# A nanobody against the helix and sheet of UPF0250 protein J057_03875

A phenylalanine on one of the target's helices marked the site, where it lay beside a hydrophobic strand at the end of the chain. The target was UPF0250 protein J057_03875 from Gammaproteobacteria, and the binder was a nanobody. All structures were modelled, and every effect on binding came from a computed assessment of the interface, with no experiment behind it.

Target sequence: MSEPQPPKIEFPCDYVIKVIGNAAPDFQEFVVEVVERHAPGITEADVTLNESRQGRFTSVQVKIVATGEPQLKALFEELKASGRVHMVL

Starting nanobody: QVQLVESGGGLVQAGGSLRLSCAASGRTFSIVVLAWFRRAPGKEREFVAAIHVLLGITYYTDSVKGRFTISRDHAKNTVSLQMNSLRPEDTAVYYCAAITDDRATEEFYDSWGQGTRVTVSA

This is the structural model for those sequences.
Amino acid sequence: MSEPQPPKIEFPCDYVIKVIGNAAPDFQEFVVEVVERHAPGITEADVTLNESRQGRFTSVQVKIVATGEPQLKALFEELKASGRVHMVL
Amino acid sequence: QVQLVESGGGLVQAGGSLRLSCAASGRTFSIVVLAWFRRAPGKEREFVAAIHVLLGITYYTDSVKGRFTISRDHAKNTVSLQMNSLRPEDTAVYYCAAITDDRATEEFYDSWGQGTRVTVSA
Repeated sequence: MSEPQPPKIEFPCDYVIKVIGNAAPDFQEFVVEVVERHAPGITEADVTLNESRQGRFTSVQVKIVATGEPQLKALFEELKASGRVHMVL
Repeated sequence: QVQLVESGGGLVQAGGSLRLSCAASGRTFSIVVLAWFRRAPGKEREFVAAIHVLLGITYYTDSVKGRFTISRDHAKNTVSLQMNSLRPEDTAVYYCAAITDDRATEEFYDSWGQGTRVTVSA
């Protein structure tokens, strides 16, 4: 009868975002620029690039320090609004 | 693993409304995104809508924007698709799908329901 409780995120925390879009030469740079505005201090070690097995998509993973849900939501909404992103995880 | 079961399909007249539901069970804590896809007769399965479980951010294919609304009932581990202003071209089998945190592939959706049929008559 009790409602299950989701895991509670404690901020600040490390958060790995995964940004998925069509493969393009500048996609990684675009993603990093947007993420840096919301979570400054990204280094090369924080960024991983992967292509899909079929080559249609590129995934950019960026490790950030997440400071709260408002920050994450603002970041995800800017990525979505760009028109270049299929999904942000 | 996650099991998904759709419900709410049926026959409706053009201009009408229908609400689909998807119940998730199993390792539901691992779900990152819940989504709806559809497959019309003779066509490929296509993305309809998705919701990010943590942040509530929604995604829609262009043909349904302003007509369909995806939402999540956190208490019941369900996702719903409210379909308004239905058109005959919305006729399809609708599938619920999930992305879990265990997936590393470009084929993001790793769990699928069996589908629920929606028929929109002129």

Numbering ran sequentially along each chain, without an antibody scheme. In the starting model, the nanobody's CDR2 loop gathered His52, Leu55 and Ile57 around that phenylalanine, target Phe76. CDR1 rested on target Met87 and Leu89, while CDR3 reached Leu89, Ile20, Ser52 and Arg53. Each variant was made from, and compared with, the best design so far, called the template.

## CDR3 and the edges of the site

Tyr109Val replaced a CDR3 tyrosine that only grazed target Met87. Computed binding went down. The valine had no lasting contact, the nanobody shifted, and its Glu107 came to rest against target Arg53. The loss of so marginal a contact did not readily explain the result.

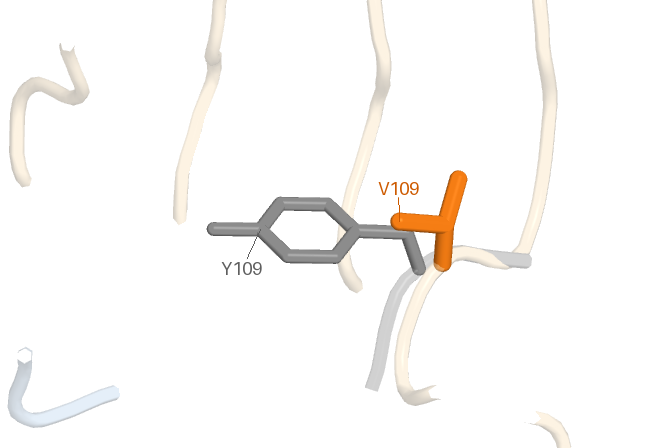
Tyr109Val is shown with the old binder laid onto the new pose, the old side chain gray and the new one orange; target residues, blue in close-ups, were too distant to draw. Throughout, dashed lines are the polar contacts of just the one model drawn; some don't hold up in repeat predictions, and the text doesn't count them.

The next variant combined Phe29Ser in CDR1 with Asp101Tyr and Glu106Gly in CDR3. Phe29 and Asp101 had no regular partners on the target, whereas Glu106 lay against target Ser52 and Arg53, forming a salt bridge with the arginine and a hydrogen bond to its backbone. The variant scored above the template and replaced it.

In a shifted pose, Tyr101 lay on target Val16, Ser29 brushed target Pro7, and Gly106 lost the glutamate's contacts. Binder Glu44 took over the salt bridge, Ala50 met target Met87, and Leu54 met target Glu69. Meanwhile, binder Val33 left Met87 and Phe108 left Ile20. Covering a hydrophobic valine with an aromatic ring may have helped, but no mutation could be credited alone.

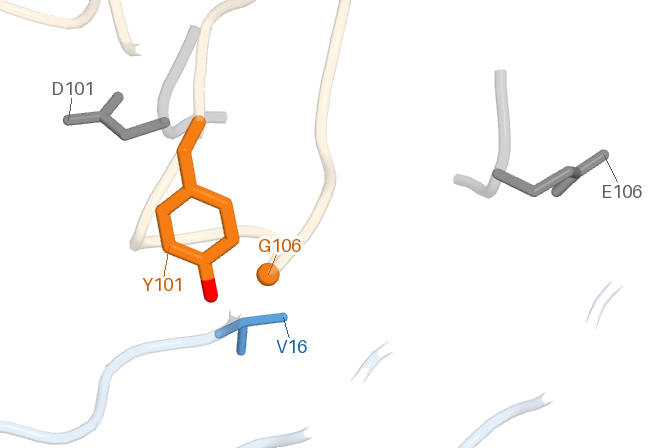
Glu106Gly and Asp101Tyr are shown with target Val16, the old binder laid onto the new pose.

## CDR2 and the helix around Phe76

Leu55Gln, Ile99Val and Tyr101Leu altered residues on both sides of the site. Leu55 had sat against Leu72, Lys73 and Phe76 on the target helix, Ile99 against target Leu89, and Tyr101 against target Val16. Predicted binding was far weaker, and the nanobody could not be placed reliably. A polar amide probably suited the hydrophobic helix face poorly, although the smaller CDR3 side chains may also have contributed.

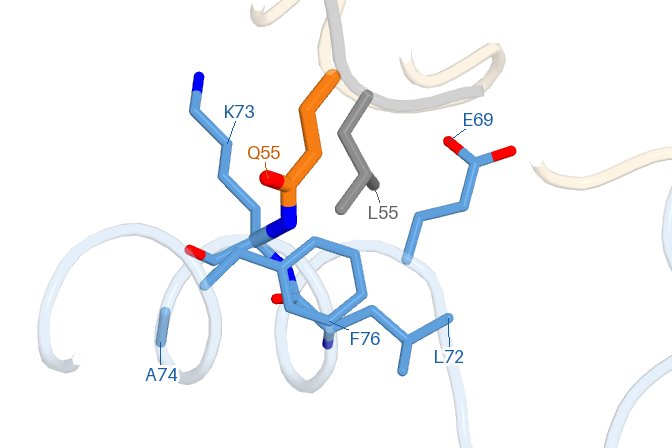
Leu55Gln is shown with target Glu69, Leu72, Lys73, Ala74 and Phe76.

His52Met exchanged the CDR2 ring that spanned target Phe76 and Leu89 for a flexible chain. Computed binding dropped sharply, and no dependable model of the complex emerged. Since methionine is more hydrophobic than histidine, the position seemed to need something more specific, perhaps a compact, flat ring with polar edges.

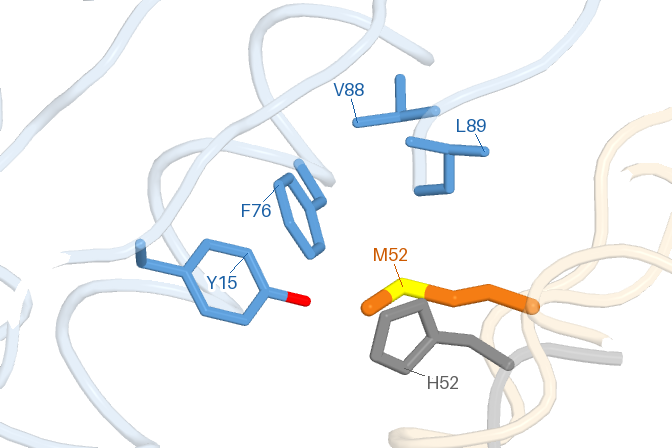
His52Met appears beside target Tyr15, Phe76, Val88 and Leu89.

Tyr59Ile changed a CDR2 residue that lay against target Lys80, Met87 and Val88 and hydrogen-bonded to the Val88 backbone. The variant was far inferior by the score, with no trustworthy pose. Isoleucine is shorter than tyrosine and lacks both ring and hydroxyl, so it probably could not bridge the helix and the terminal strand.

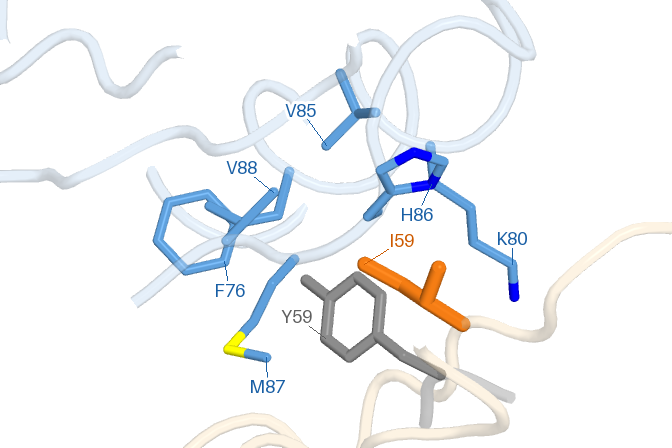
Tyr59Ile is shown among target Phe76, Lys80, Met87 and Val88.

Ile31Val in CDR1 was paired with Thr58Arg in CDR2. Ile31 had no persistent target contact, and Thr58 hydrogen-bonded through its backbone to target Lys80. Predicted binding was essentially unchanged, and the template was kept. Val31 remained out of contact and Arg58 preserved the bond, as a main-chain interaction often allows. The salt bridge from binder Glu44 to target Arg53 disappeared at no evident cost.

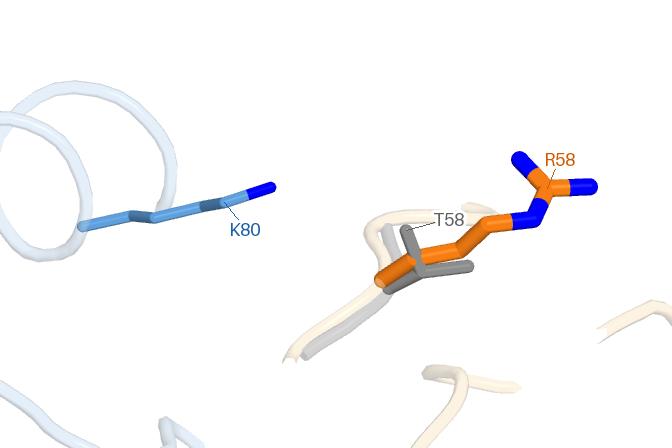
Thr58Arg is shown next to target Lys80.

Val53Ile, Leu54Gly and Leu55Gly rewrote the tip of CDR2. Val53 had no regular partner, but Leu54 touched target Ile9 and Glu69, and Leu55 covered target Leu72, Lys73 and Phe76. This variant scored far below the template, and its placement was uncertain. The glycines removed both leucine side chains and probably loosened the loop, though the separate effects were not resolved.

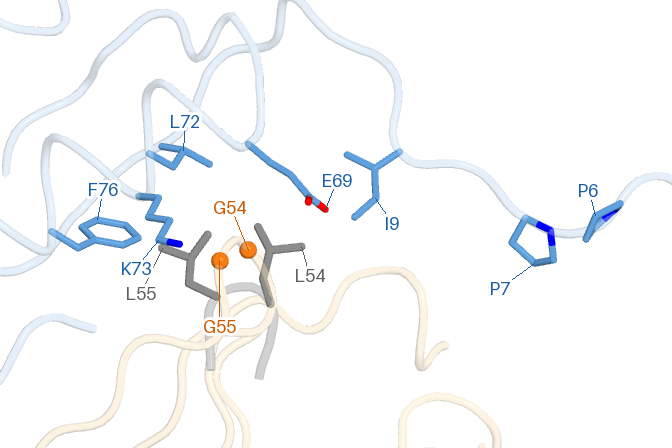
Leu54Gly and Leu55Gly are shown with target Ile9, Glu69, Leu72, Lys73 and Phe76.

Leu55Phe, made alone, offered an aromatic ring to the same helix patch of Leu72, Lys73 and Phe76. Computed binding went down steeply. The ring still reached Leu72 and Phe76 but missed Lys73. Binder Leu54 also came away from target Glu69, and the Glu44 salt bridge was lost. Hydrophobicity was apparently insufficient, and the larger, rigid ring may have fitted the helix less well than a branched leucine.

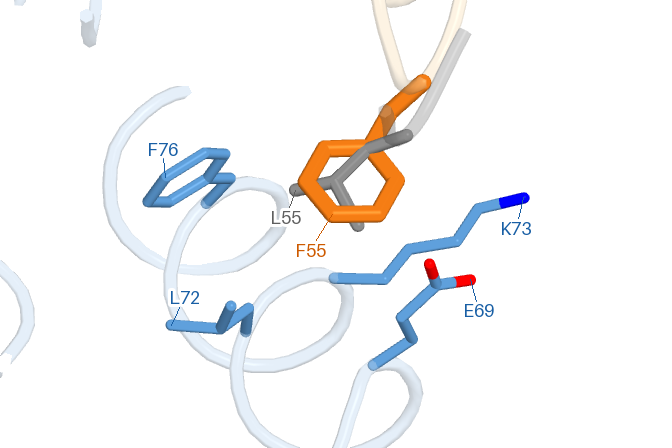
Leu55Phe appears against target Glu69, Leu72, Lys73 and Phe76.

## The sheet face and the surroundings of Leu89

Ile57Val in CDR2 came with Tyr101Pro and Phe108Lys in CDR3. Ile57 had touched target Phe76 and Glu77, and Tyr101 target Val16, while Phe108 spread across Val16, Lys18, Gln61 and Leu89 of the target sheet. Predicted binding was much weaker.

The pose moved, Val57 kept only Glu77, Pro101 skimmed target Leu89, and binder Val32 lost its hold on that leucine. Lys108 ended up near target Lys18. Trading broad aromatic packing for neighbouring positive charges was a plausible cause, alongside the contacts lost at the other positions.

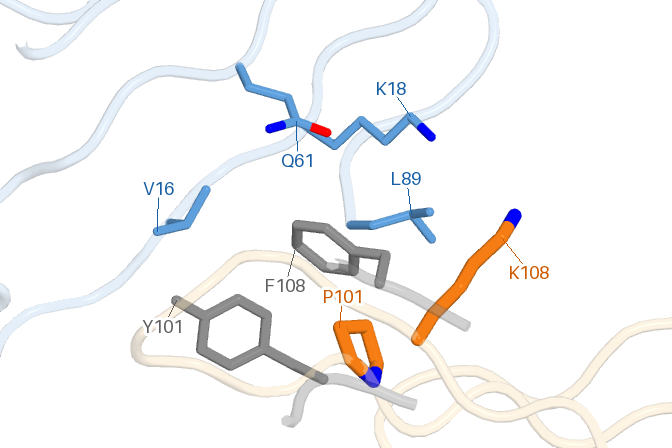
Phe108Lys and Tyr101Pro are shown with target Val16, Lys18, Gln61 and Leu89.

His52Tyr and Val53Ala enlarged the binder ring that touched target Phe76 and Leu89 and trimmed its noncontacting neighbour. By the score, the pair was greatly inferior to the template. No reliable complex was predicted. Tyrosine may have been too large for the space between helix and strand, but an effect of the alanine on loop shape could not be excluded.

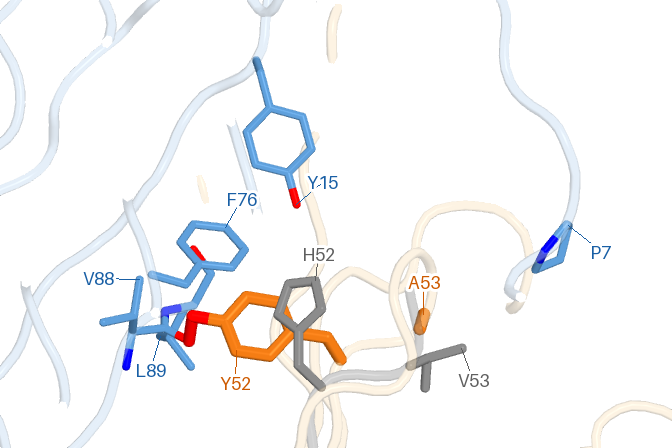
His52Tyr and Val53Ala are shown with target Pro7, Tyr15, Phe76, Val88 and Leu89.

Val33Thr swapped a methyl group for a hydroxyl on a CDR1 residue that rested on target Leu89. Computed binding went up, and this variant became the template. Threonine, nearly the same shape as valine, kept the Leu89 contact, while binder Glu44 lost its salt bridge to target Arg53. A little polarity may have suited the surroundings of the target's last residue, but no new contact accounted for the gain.

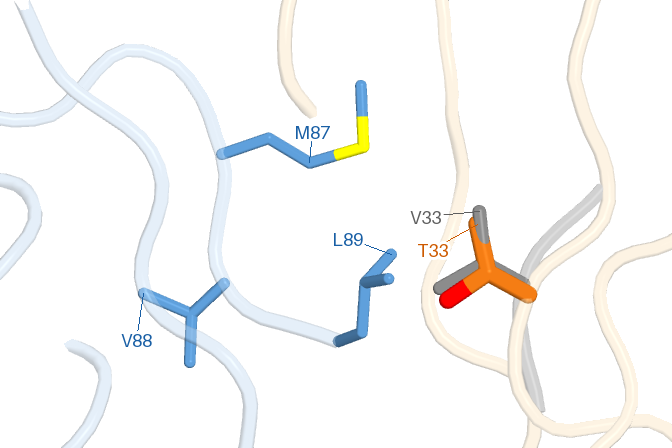
Val33Thr appears beside target Met87, Val88 and Leu89.

Tyr109Leu and Asp110Ala changed adjacent CDR3 residues, neither in regular contact with the target. Predicted binding was stronger, and both mutations were carried forward. The new side chains also stayed off the target, but neighbouring Phe108 added target Ile17 to its contacts. The benefit was therefore probably indirect, through the way the loop presented Phe108. Since valine at position 109 had scored below an earlier template, simply removing the tyrosine seemed an unlikely explanation.

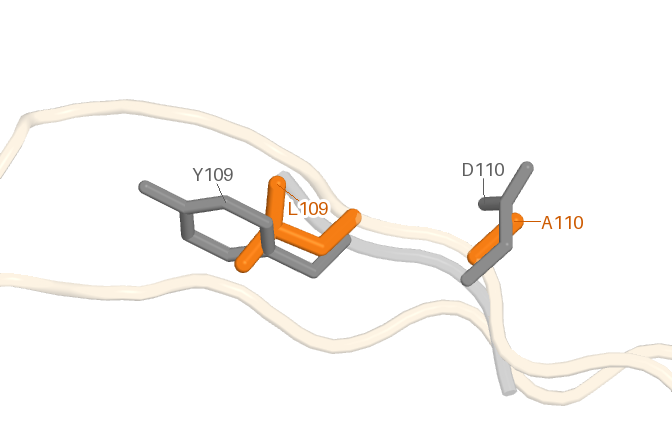
Tyr109Leu and Asp110Ala are shown, with no target residue near enough to draw.

## Across the helix and the adjoining strands

Thr33Val and Leu55Asp restored valine at the CDR1 contact with target Leu89 and replaced the leucine lying on target Leu72, Lys73 and Phe76. The variant scored far below the template and gave no credible pose. The reversion undid an earlier gain, and aspartate probably added a penalty of its own. Burying a carboxylate against hydrophobic residues is costly, even with a lysine nearby.

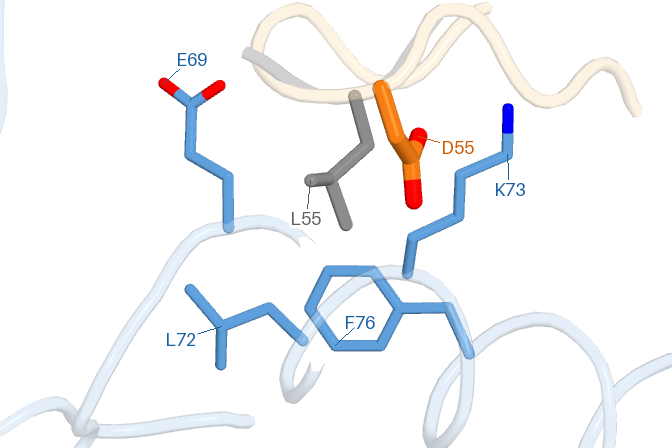
Leu55Asp is shown with target Glu69, Leu72, Lys73 and Phe76.

His52Leu put a branched aliphatic side chain where the binder's histidine had joined target Phe76 and Leu89. Computed binding fell a long way. Leucine retained Phe76 but no longer reached Leu89, and binder Leu54 lost target Glu69. Together with the methionine and tyrosine variants, this suggested that histidine's particular size and shape helped it span helix and strand.

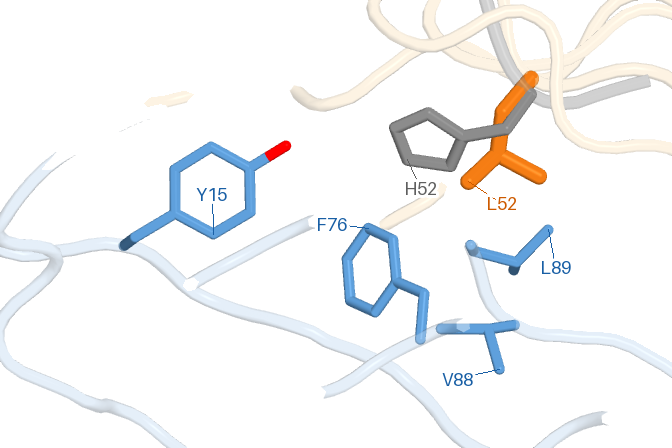
His52Leu is shown among target Tyr15, Phe76, Val88 and Leu89.

Ala50Asn, Leu55Phe and Tyr101His changed the binder residues lying on target Met87, the helix patch and Val16, respectively. Predicted binding was far weaker. All three replacements kept those partners, Phe55 added target Glu69, and binder Phe37 reached Met87. However, binder Leu54 lost Glu69, Phe108 lost target Ile17, and Gly106 lost a backbone hydrogen bond it had made to target Gln61. Leu55Phe had already been costly alone, so it was a likely contributor, and touching more of the helix evidently did not ensure a better fit.

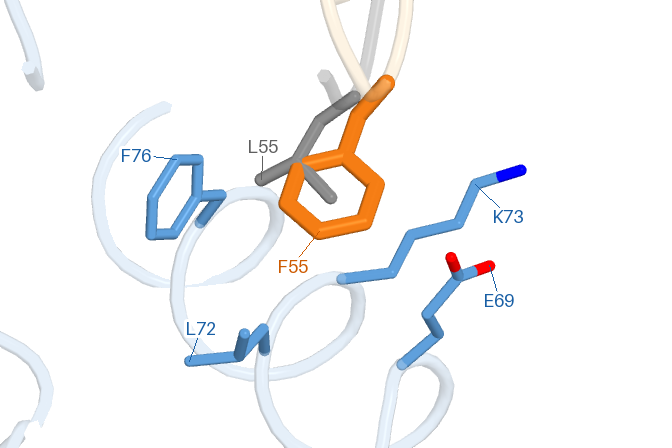
Leu55Phe is shown beside target Glu69, Leu72, Lys73 and Phe76.

Ile57Val was next combined with Phe108Arg. In this template Ile57 lay along target Lys73, Phe76 and Glu77, and Phe108 covered target Val16, Ile17, Lys18, Gln61 and Leu89. The result was far inferior by the score.

Val57 kept only Lys73. Arg108 lay against Lys18 and Leu89 and hydrogen-bonded to target Tyr15 and the backbones of Val16 and Leu89. Binder Leu55 and Tyr101 also gained hydrogen bonds, while His52 lost Leu89 and Gly106 lost Gln61. The new polar contacts apparently failed to repay the lost hydrophobic packing, although neither mutation was tested alone.

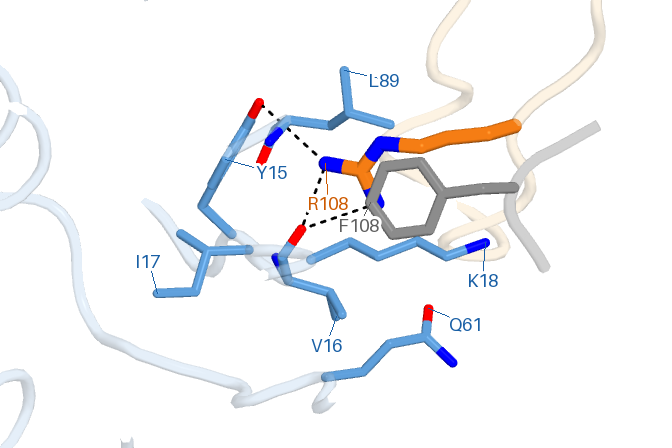
Phe108Arg is shown with target Tyr15, Val16, Ile17, Lys18, Gln61 and Leu89.

## The interface as a whole

The best design carried Phe29Ser, Val33Thr, Asp101Tyr, Glu106Gly, Tyr109Leu and Asp110Ala, with CDR2 unchanged. Its predicted binding was far stronger than that of the starting nanobody, and its interface was modelled with confidence.

Final nanobody: QVQLVESGGGLVQAGGSLRLSCAASGRTSSIVTLAWFRRAPGKEREFVAAIHVLLGITYYTDSVKGRFTISRDHAKNTVSLQMNSLRPEDTAVYYCAAITYDRATGEFLASWGQGTRVTVSA

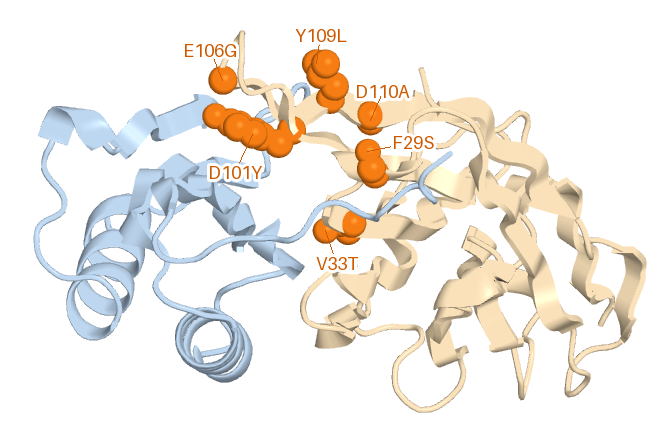
The whole final complex is shown with the target pale blue, the binder pale orange and the side chains that differ from the start as orange spheres.

The predictions favored a binder that covered the target's helix and sheet with closely fitted, largely hydrophobic side chains. On the helix side, this meant leucines at binder positions 54 and 55 and isoleucine at 57. Histidine at 52 linked target Phe76 to Leu89, and tyrosine at 59 linked target Lys80 to Met87 and Val88. On the sheet, the favored designs placed phenylalanine at 108 and tyrosine at 101 over target Val16, with Val32, Thr33 and Ile99 around target Leu89. Support was most direct at positions 33, 52, 55 and 59, where mutations were tested alone.

Binder positions 31 and 58 tolerated the changes tried, leucine and alanine were favored together at 109 and 110, and a salt bridge to target Arg53 appeared dispensable. The predictions disfavored replacing His52 or Tyr59, and they went against variants with a polar, charged, aromatic or absent side chain at 55, a shorter one at 57, or a positive charge at 108 beside target Lys18.